# Substitutions in a minibinder against Thermoprotei riboflavin kinase

Target, riboflavin kinase: MRLEGKVVSGSGRGRYFVSLPIYYLLFTEILNEEPYPGTLNVEVNTPVSDIERLCRPQSVRNVLFEGRLYGGFRYWLGSVGRDSATAVDAVIVRPNLSKHHEGVLEVVSSKYLRELLDVRDGDYVQLELRCF

Starting binder: DEEEEEEDIIILIRYLKLAQIFQKGIRYYEARLAKNPNDPEAREQYKSYKGAYRSVLREARGYIRAIIQ

The predicted pose of the binder on its target:
Amino acid sequence: MRLEGKVVSGSGRGRYFVSLPIYYLLFTEILNEEPYPGTLNVEVNTPVSDIERLCRPQSVRNVLFEGRLYGGFRYWLGSVGRDSATAVDAVIVRPNLSKHHEGVLEVVSSKYLRELLDVRDGDYVQLELRCF
Amino acid sequence: DEEEEEEDIIILIRYLKLAQIFQKGIRYYEARLAKNPNDPEAREQYKSYKGAYRSVLREARGYIRAIIQ
């Protein structure tokens, strides 16, 4: 499934999120590489609920750890690029407890995507989602 | 099966507790090195905590799939 989206700012929560040991392990296993500590947030025109209905994601369950609930997430293996020639492997994520607008997806990679793709807020990217 | 998955989650949680302890050590010595980059004790301890953290995460990776569906 191909989507076009606009890069939007995060609150810095992506760096904190990926740096927690549980999420770091999860993304290392999913990517088969160590993740860059951060996310690229991408706003798409299709509500994420519709994306999930049309393109089945994989899931990570919620985990209770030392009295704290770590939220799970839905995810797709895929890629992100400025165009088809510059696409890089990534994990496209929708947290179970996301507070973002319904059209926002978070992208995790082993690379620093803003630098690698030379993108900033307001720029457009292409997402490829592998349906599960 | 569900019982085997529960056992893997228990083991995963034990490793995550150790990883948190080592991550706190990393952050502590990172802060000391930010104030004094030439502190030899802080450099040695930082490397030690980072090594222990990486080792624990490597072991824990064998159990993380218990929460991937």

Every structure and effect on binding described here is computed rather than measured.

## Trial 1: I64→V

Q: What does I64→V do in the binder's second helix?

A: The variant is predicted to bind more tightly and becomes the parent sequence, the baseline for further substitutions. Valine is smaller than isoleucine but meets the same target residues, L25, L26 and E29, so the contacts do not explain the gain.

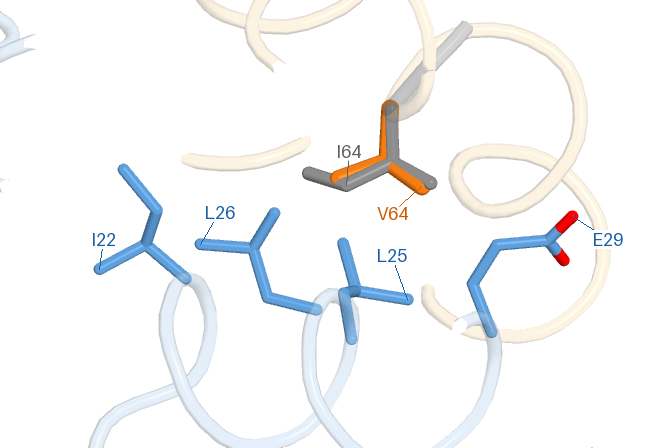
I64→V, with the old side chain gray, the new one orange, and target I22, L25, L26 and E29 blue. Dashes in these pictures mark polar contacts in a single prediction; the text follows the consensus of the predictions, so the two can differ.

## Trial 2: L16→R

Q: How does L16→R in the first helix fare?

A: It underperforms badly in silico and is discarded. Leucine nestles against target P21, I22 and F65, whereas the arginine variant cannot be placed reliably. This nonpolar patch probably accommodates a charge poorly.

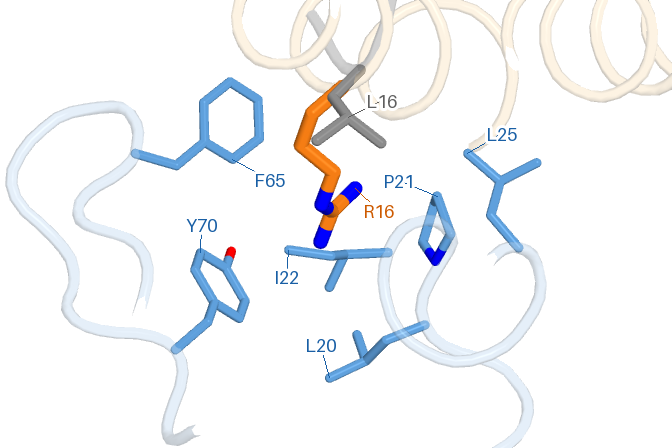
L16→R, overlaid on the earlier design's pose, near target P21, I22 and F65.

## Trial 3: A19→G and R65→K

Q: What follows from A19→G and R65→K, one in each helix?

A: The modelled interface deteriorates, and neither is kept. Glycine retains little of alanine's contact with target P21, while lysine preserves arginine's salt bridge to target E29. Lost packing or glycine's flexibility could be responsible, but the substitutions are not tested separately.

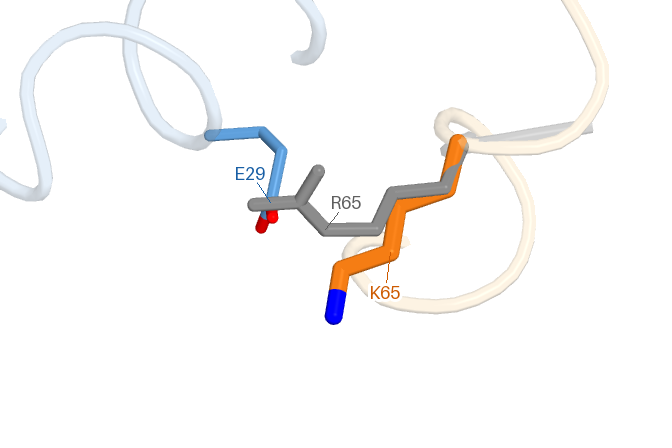
R65→K beside target E29.

## Trial 4: Q20→M and I67→L

Q: How do Q20→M in the first helix and I67→L in the second perform?

A: The pair outperforms the parent sequence in silico and is carried forward. Methionine adds target P21 to glutamine's contact with F65. Leucine keeps target I22, L26 and the backbone hydrogen bond to target R61, but gives up V60 and V63. Extra nonpolar cover for P21 may help, though either substitution could supply the gain.

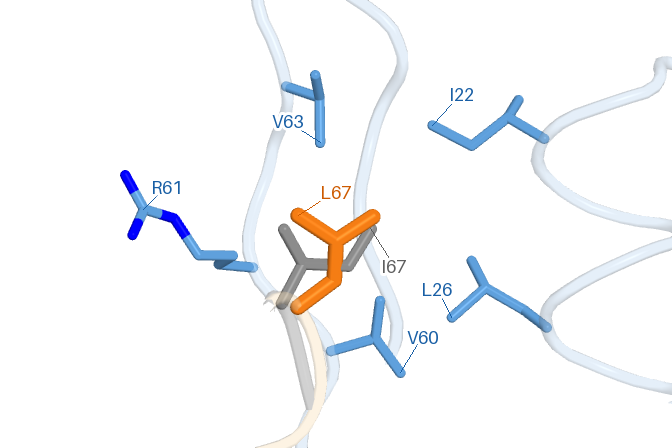
I67→L among target I22, L26, V60, R61 and V63.

## Trial 5: L57→N

Q: What happens with L57→N in the second helix?

A: Predicted binding is about the same, and leucine stays. Asparagine keeps target L25 but loses Y24, and binder A19 leaves target P21. Meanwhile binder Y53 reaches target Y24 and binder R54 forms a salt bridge with target E34, which may compensate.

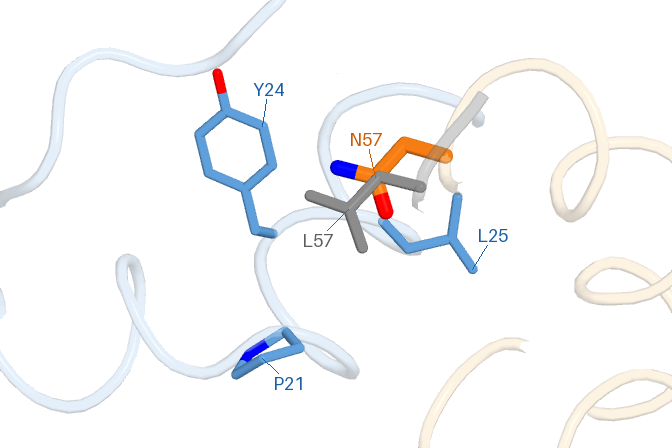
L57→N near target P21, Y24 and L25.

## Trial 6: I68→R

Q: What does I68→R do in the binder's tail?

A: It gives a far poorer predicted binder and is dropped. Isoleucine rests against target L26 and Y75. Arginine instead touches target I30, forms a salt bridge with E29 and hydrogen-bonds to Y75, while binder Q69 gains a hydrogen bond to target S59. These links apparently cannot replace the nonpolar packing.

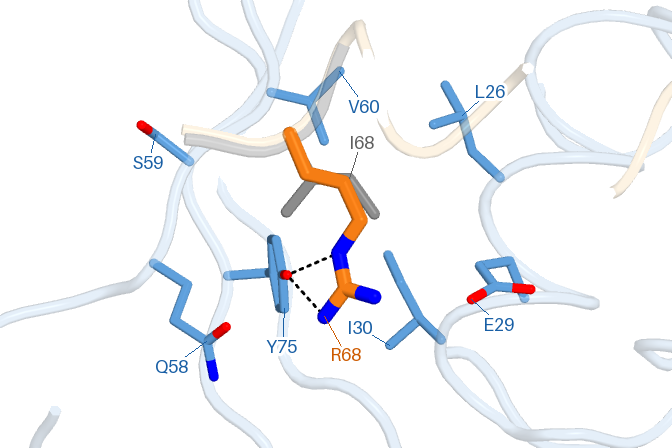
I68→R with target L26, E29, I30 and Y75.

## Trial 7: I9→L, I13→N and K17→R

Q: What comes of combining I9→L, I13→N and K17→R in the first helix?

A: The variant is predicted to bind more weakly, so the parent sequence stands. Binder position 9 now only grazes target R61, and binder E6 loses its salt bridge to that residue. N13 still meets target F65, while R17 trades packing against target F65 and E66 for a salt bridge to E66. Polar asparagine may suit the aromatic ring poorly, but its effect is not isolated.

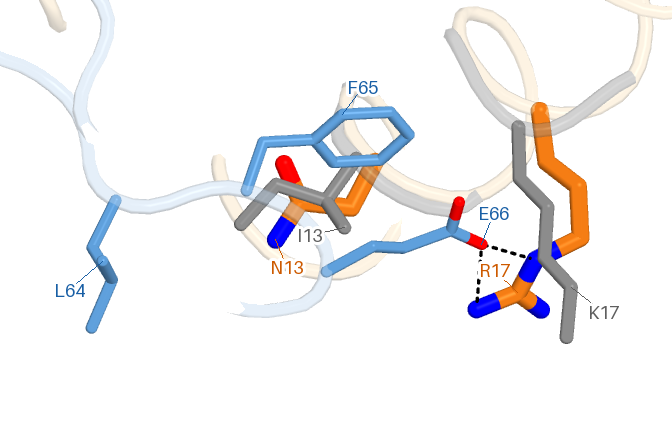
I13→N and K17→R beside target L64, F65 and E66.

## Trial 8: A60→Q and R65→H

Q: How does the design respond to A60→Q and R65→H in the second helix?

A: Its modelled interface deteriorates sharply, and both are rejected. Glutamine presses against target L25, which alanine only brushes. Histidine replaces the salt bridge to target E29 with a hydrogen bond. Crowding, the lost charge pair or both could be at fault.

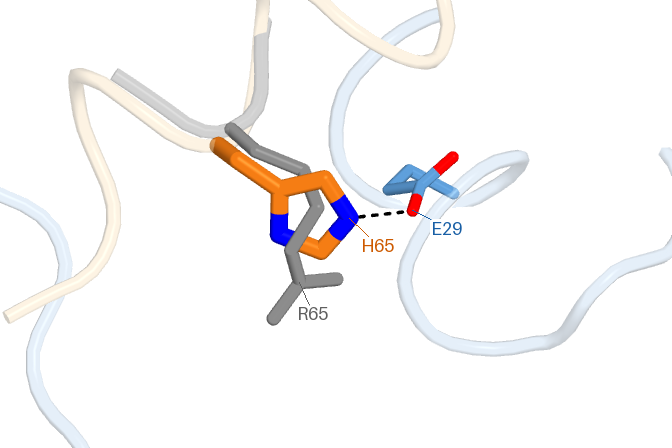
R65→H next to target E29.

## Trial 9: K17→R

Q: What does K17→R do alone?

A: Predicted binding hardly moves, so lysine remains. Arginine keeps the contacts with target F65 and E66 and adds a salt bridge to E66, without evident benefit. The loss in trial 7 therefore probably involves I9→L or I13→N.

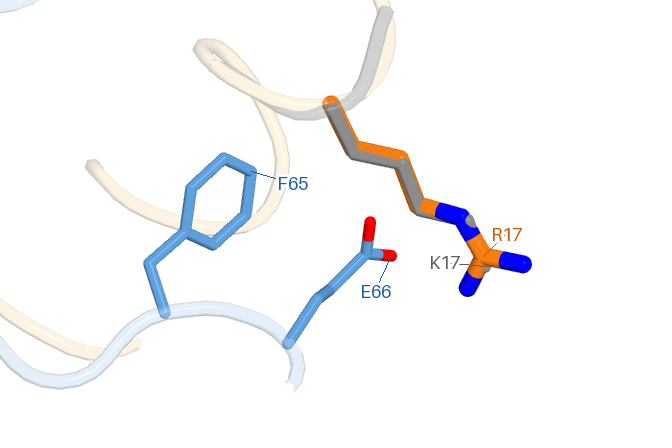
K17→R with target F65 and E66.

## Trial 10: R61→E

Q: What is the effect of R61→E in the binder's second helix?

A: The variant underperforms in silico and is set aside. Arginine lies along target L25 and T28, forms a salt bridge with E29 and hydrogen-bonds to N32. Glutamate keeps only a faint contact with L25, plausibly because it is shorter and shares E29's charge.

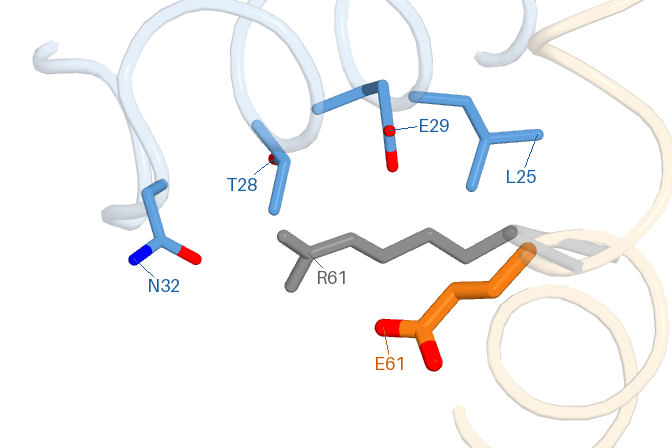
Binder R61→E facing target L25, T28, E29 and N32.

## Trial 11: L57→F, R65→K and L67→R

Q: How do L57→F, R65→K and L67→R fare together in the second helix?

A: This variant is predicted to bind far more weakly, and none is retained. The original residues contact a broad target surface, including Y24, L25, E29, I22, L26 and R61, but no dependable pose emerges for their replacements. Arginine at binder position 67, facing nonpolar residues and positive target R61, is a plausible but unproven cause.

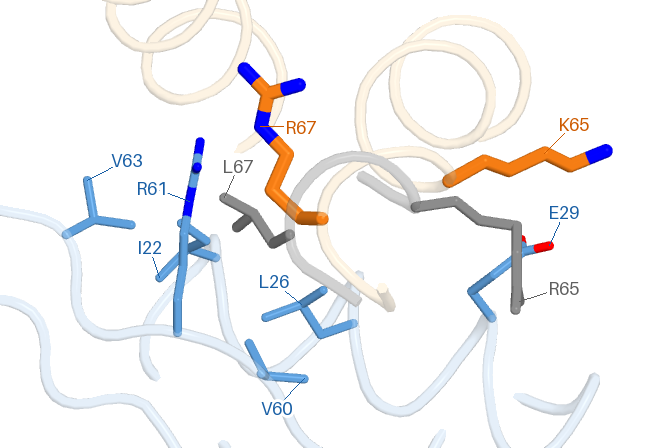
L67→R and R65→K near target I22, L26, E29 and R61.

## Trial 12: R61→N

Q: What does the binder substitution R61→N do?

A: It yields a poorer predicted binder, so arginine stays. Asparagine only skims target L25 and E29, losing the salt bridge and the hydrogen bond to target N32. Since neutral and acidic replacements both fall short, arginine's reach and positive charge probably matter.

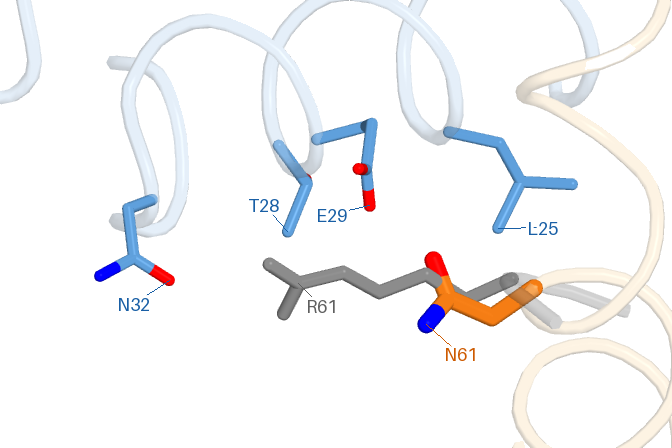
Binder R61→N facing target L25, T28, E29 and N32.

## Trial 13: Q69→E

Q: What happens with Q69→E at the binder's C-terminus?

A: The variant performs about equally in silico and is not adopted. The backbone hydrogen bond to target S59 persists, packing shifts from S59 to target R61, and binder I68 loses touch with target L26. A main-chain bond needs no particular side chain, which may explain the tolerance.

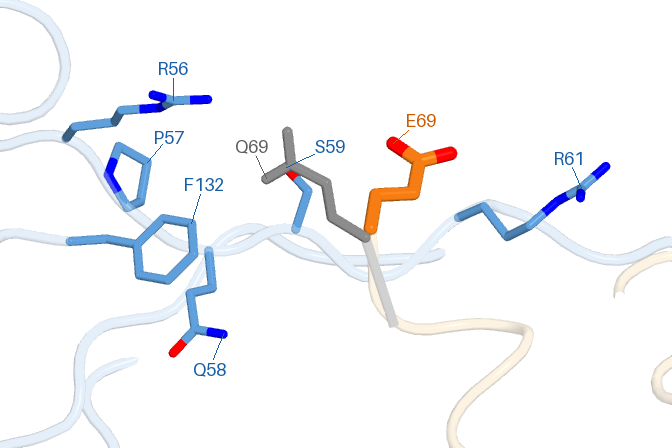
Q69→E near target Q58, S59 and R61.

## Trial 14: L16→E, R61→S and V64→W

Q: What results from L16→E, R61→S and V64→W across both binder helices?

A: The combination underperforms severely in silico and is discarded. The original residues meet target P21, I22 and F65 and the helical face around L25 and E29; the variant's placement is too uncertain to read. A buried charge, lost arginine contacts and tryptophan's bulk could each contribute.

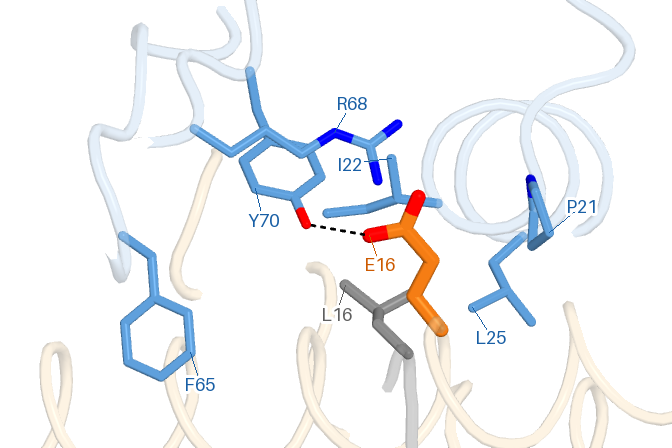
L16→E near target P21, I22, L25 and F65.

## Trial 15: I13→F, Q23→F and K50→Y

Q: What results from I13→F and Q23→F in the first helix, with K50→Y in the second?

A: The modelled interface improves, and all three join the parent sequence. F13 adds target V63 to the contact with F65. F23 gives up a hydrogen bond to the target S19 backbone but spreads over Y16, S19, L20 and P21. Y50 just brushes target Y24, where lysine has no steady partner.

Elsewhere, binder R27 meets target Y16, binder E30 forms a salt bridge with target R15, and binder Y53 hydrogen-bonds to the S19 backbone. Binder K17 and M20 leave target F65, and binder E6 loses its salt bridge to target R61. Broader aromatic packing may explain the gain, though no single substitution can be credited.

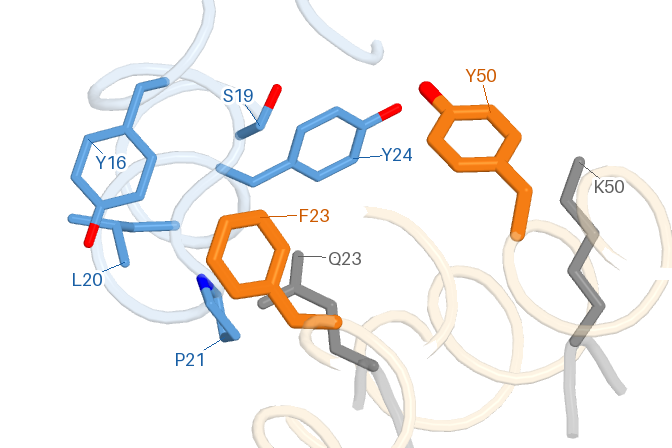
Q23→F and K50→Y with target Y16, S19, L20, P21 and Y24.

## Trial 16: Y53→M

Q: How does Y53→M in the second helix fare?

A: The variant is a better predicted binder and becomes the parent sequence. Methionine keeps target P21 but loses tyrosine's contact with Y24 and its hydrogen bond to the S19 backbone. These losses do not explain the gain; a flexible side chain may simply fit more easily.

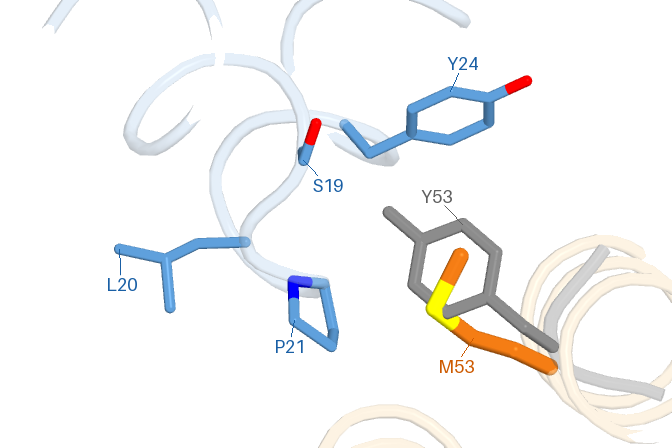
Y53→M beside target S19, P21 and Y24.

## Trial 17: Q69→N

Q: What is the effect of Q69→N in the tail?

A: Predicted binding is essentially unchanged, and glutamine stays. Asparagine keeps the backbone hydrogen bond to target S59 but loses glutamine's additional hydrogen bond there, again suggesting that this side chain matters little.

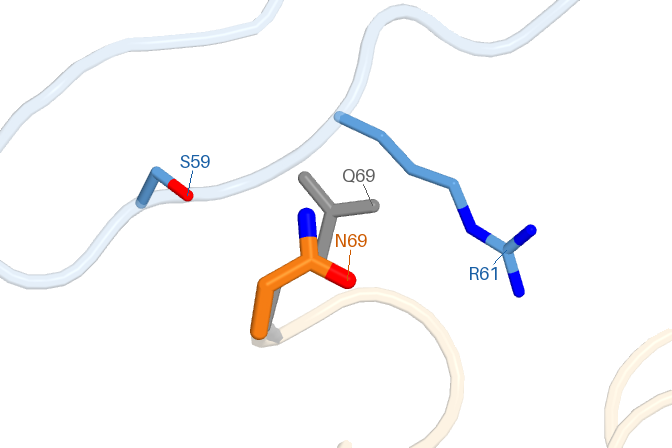
Q69→N beside target S59 and R61.

## The resulting design

The best design comes from trial 16 and is predicted to bind far more tightly than the start. It carries I13→F, Q20→M, Q23→F, K50→Y, Y53→M, I64→V and I67→L, and its interface is modelled with confidence.

Final binder: DEEEEEEDIIILFRYLKLAMIFFKGIRYYEARLAKNPNDPEAREQYKSYYGAMRSVLREARGYVRALIQ

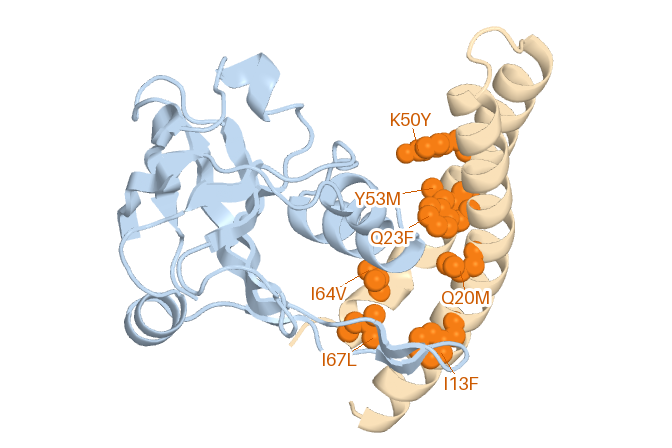
The final complex, with the target pale blue, the binder pale orange and side chains that differ from the start as orange spheres.

## What this target wants from a binder

The predictions favor nonpolar cover for target P21, I22 and F65, centred on binder L16 and surrounded by F13, A19, M20 and M53. Aromatic binder F23 extends that cover to target Y16, although its benefit is seen only in combination.

Along the target helix bearing L25 and L26, they favor compact valine at binder position 64 and nonpolar isoleucine at 68. Long, positive side chains at binder positions 61 and 65 pair with target E29, with the clearer evidence for arginine at 61. Binder L67 and Q69 add backbone hydrogen bonds to the target strand at R61 and S59. Binder positions 17, 57 and 69 tolerate the single substitutions tried.

The predictions argue against arginine at binder positions 16 and 68 and against shorter, polar replacements at 61. Combined substitutions also cast doubt on glycine at 19, asparagine at 13, bulk at 60 or 64, histidine at 65 and charge at 67. An added salt bridge or hydrogen bond does not ensure tighter predicted binding, especially when it displaces nonpolar packing.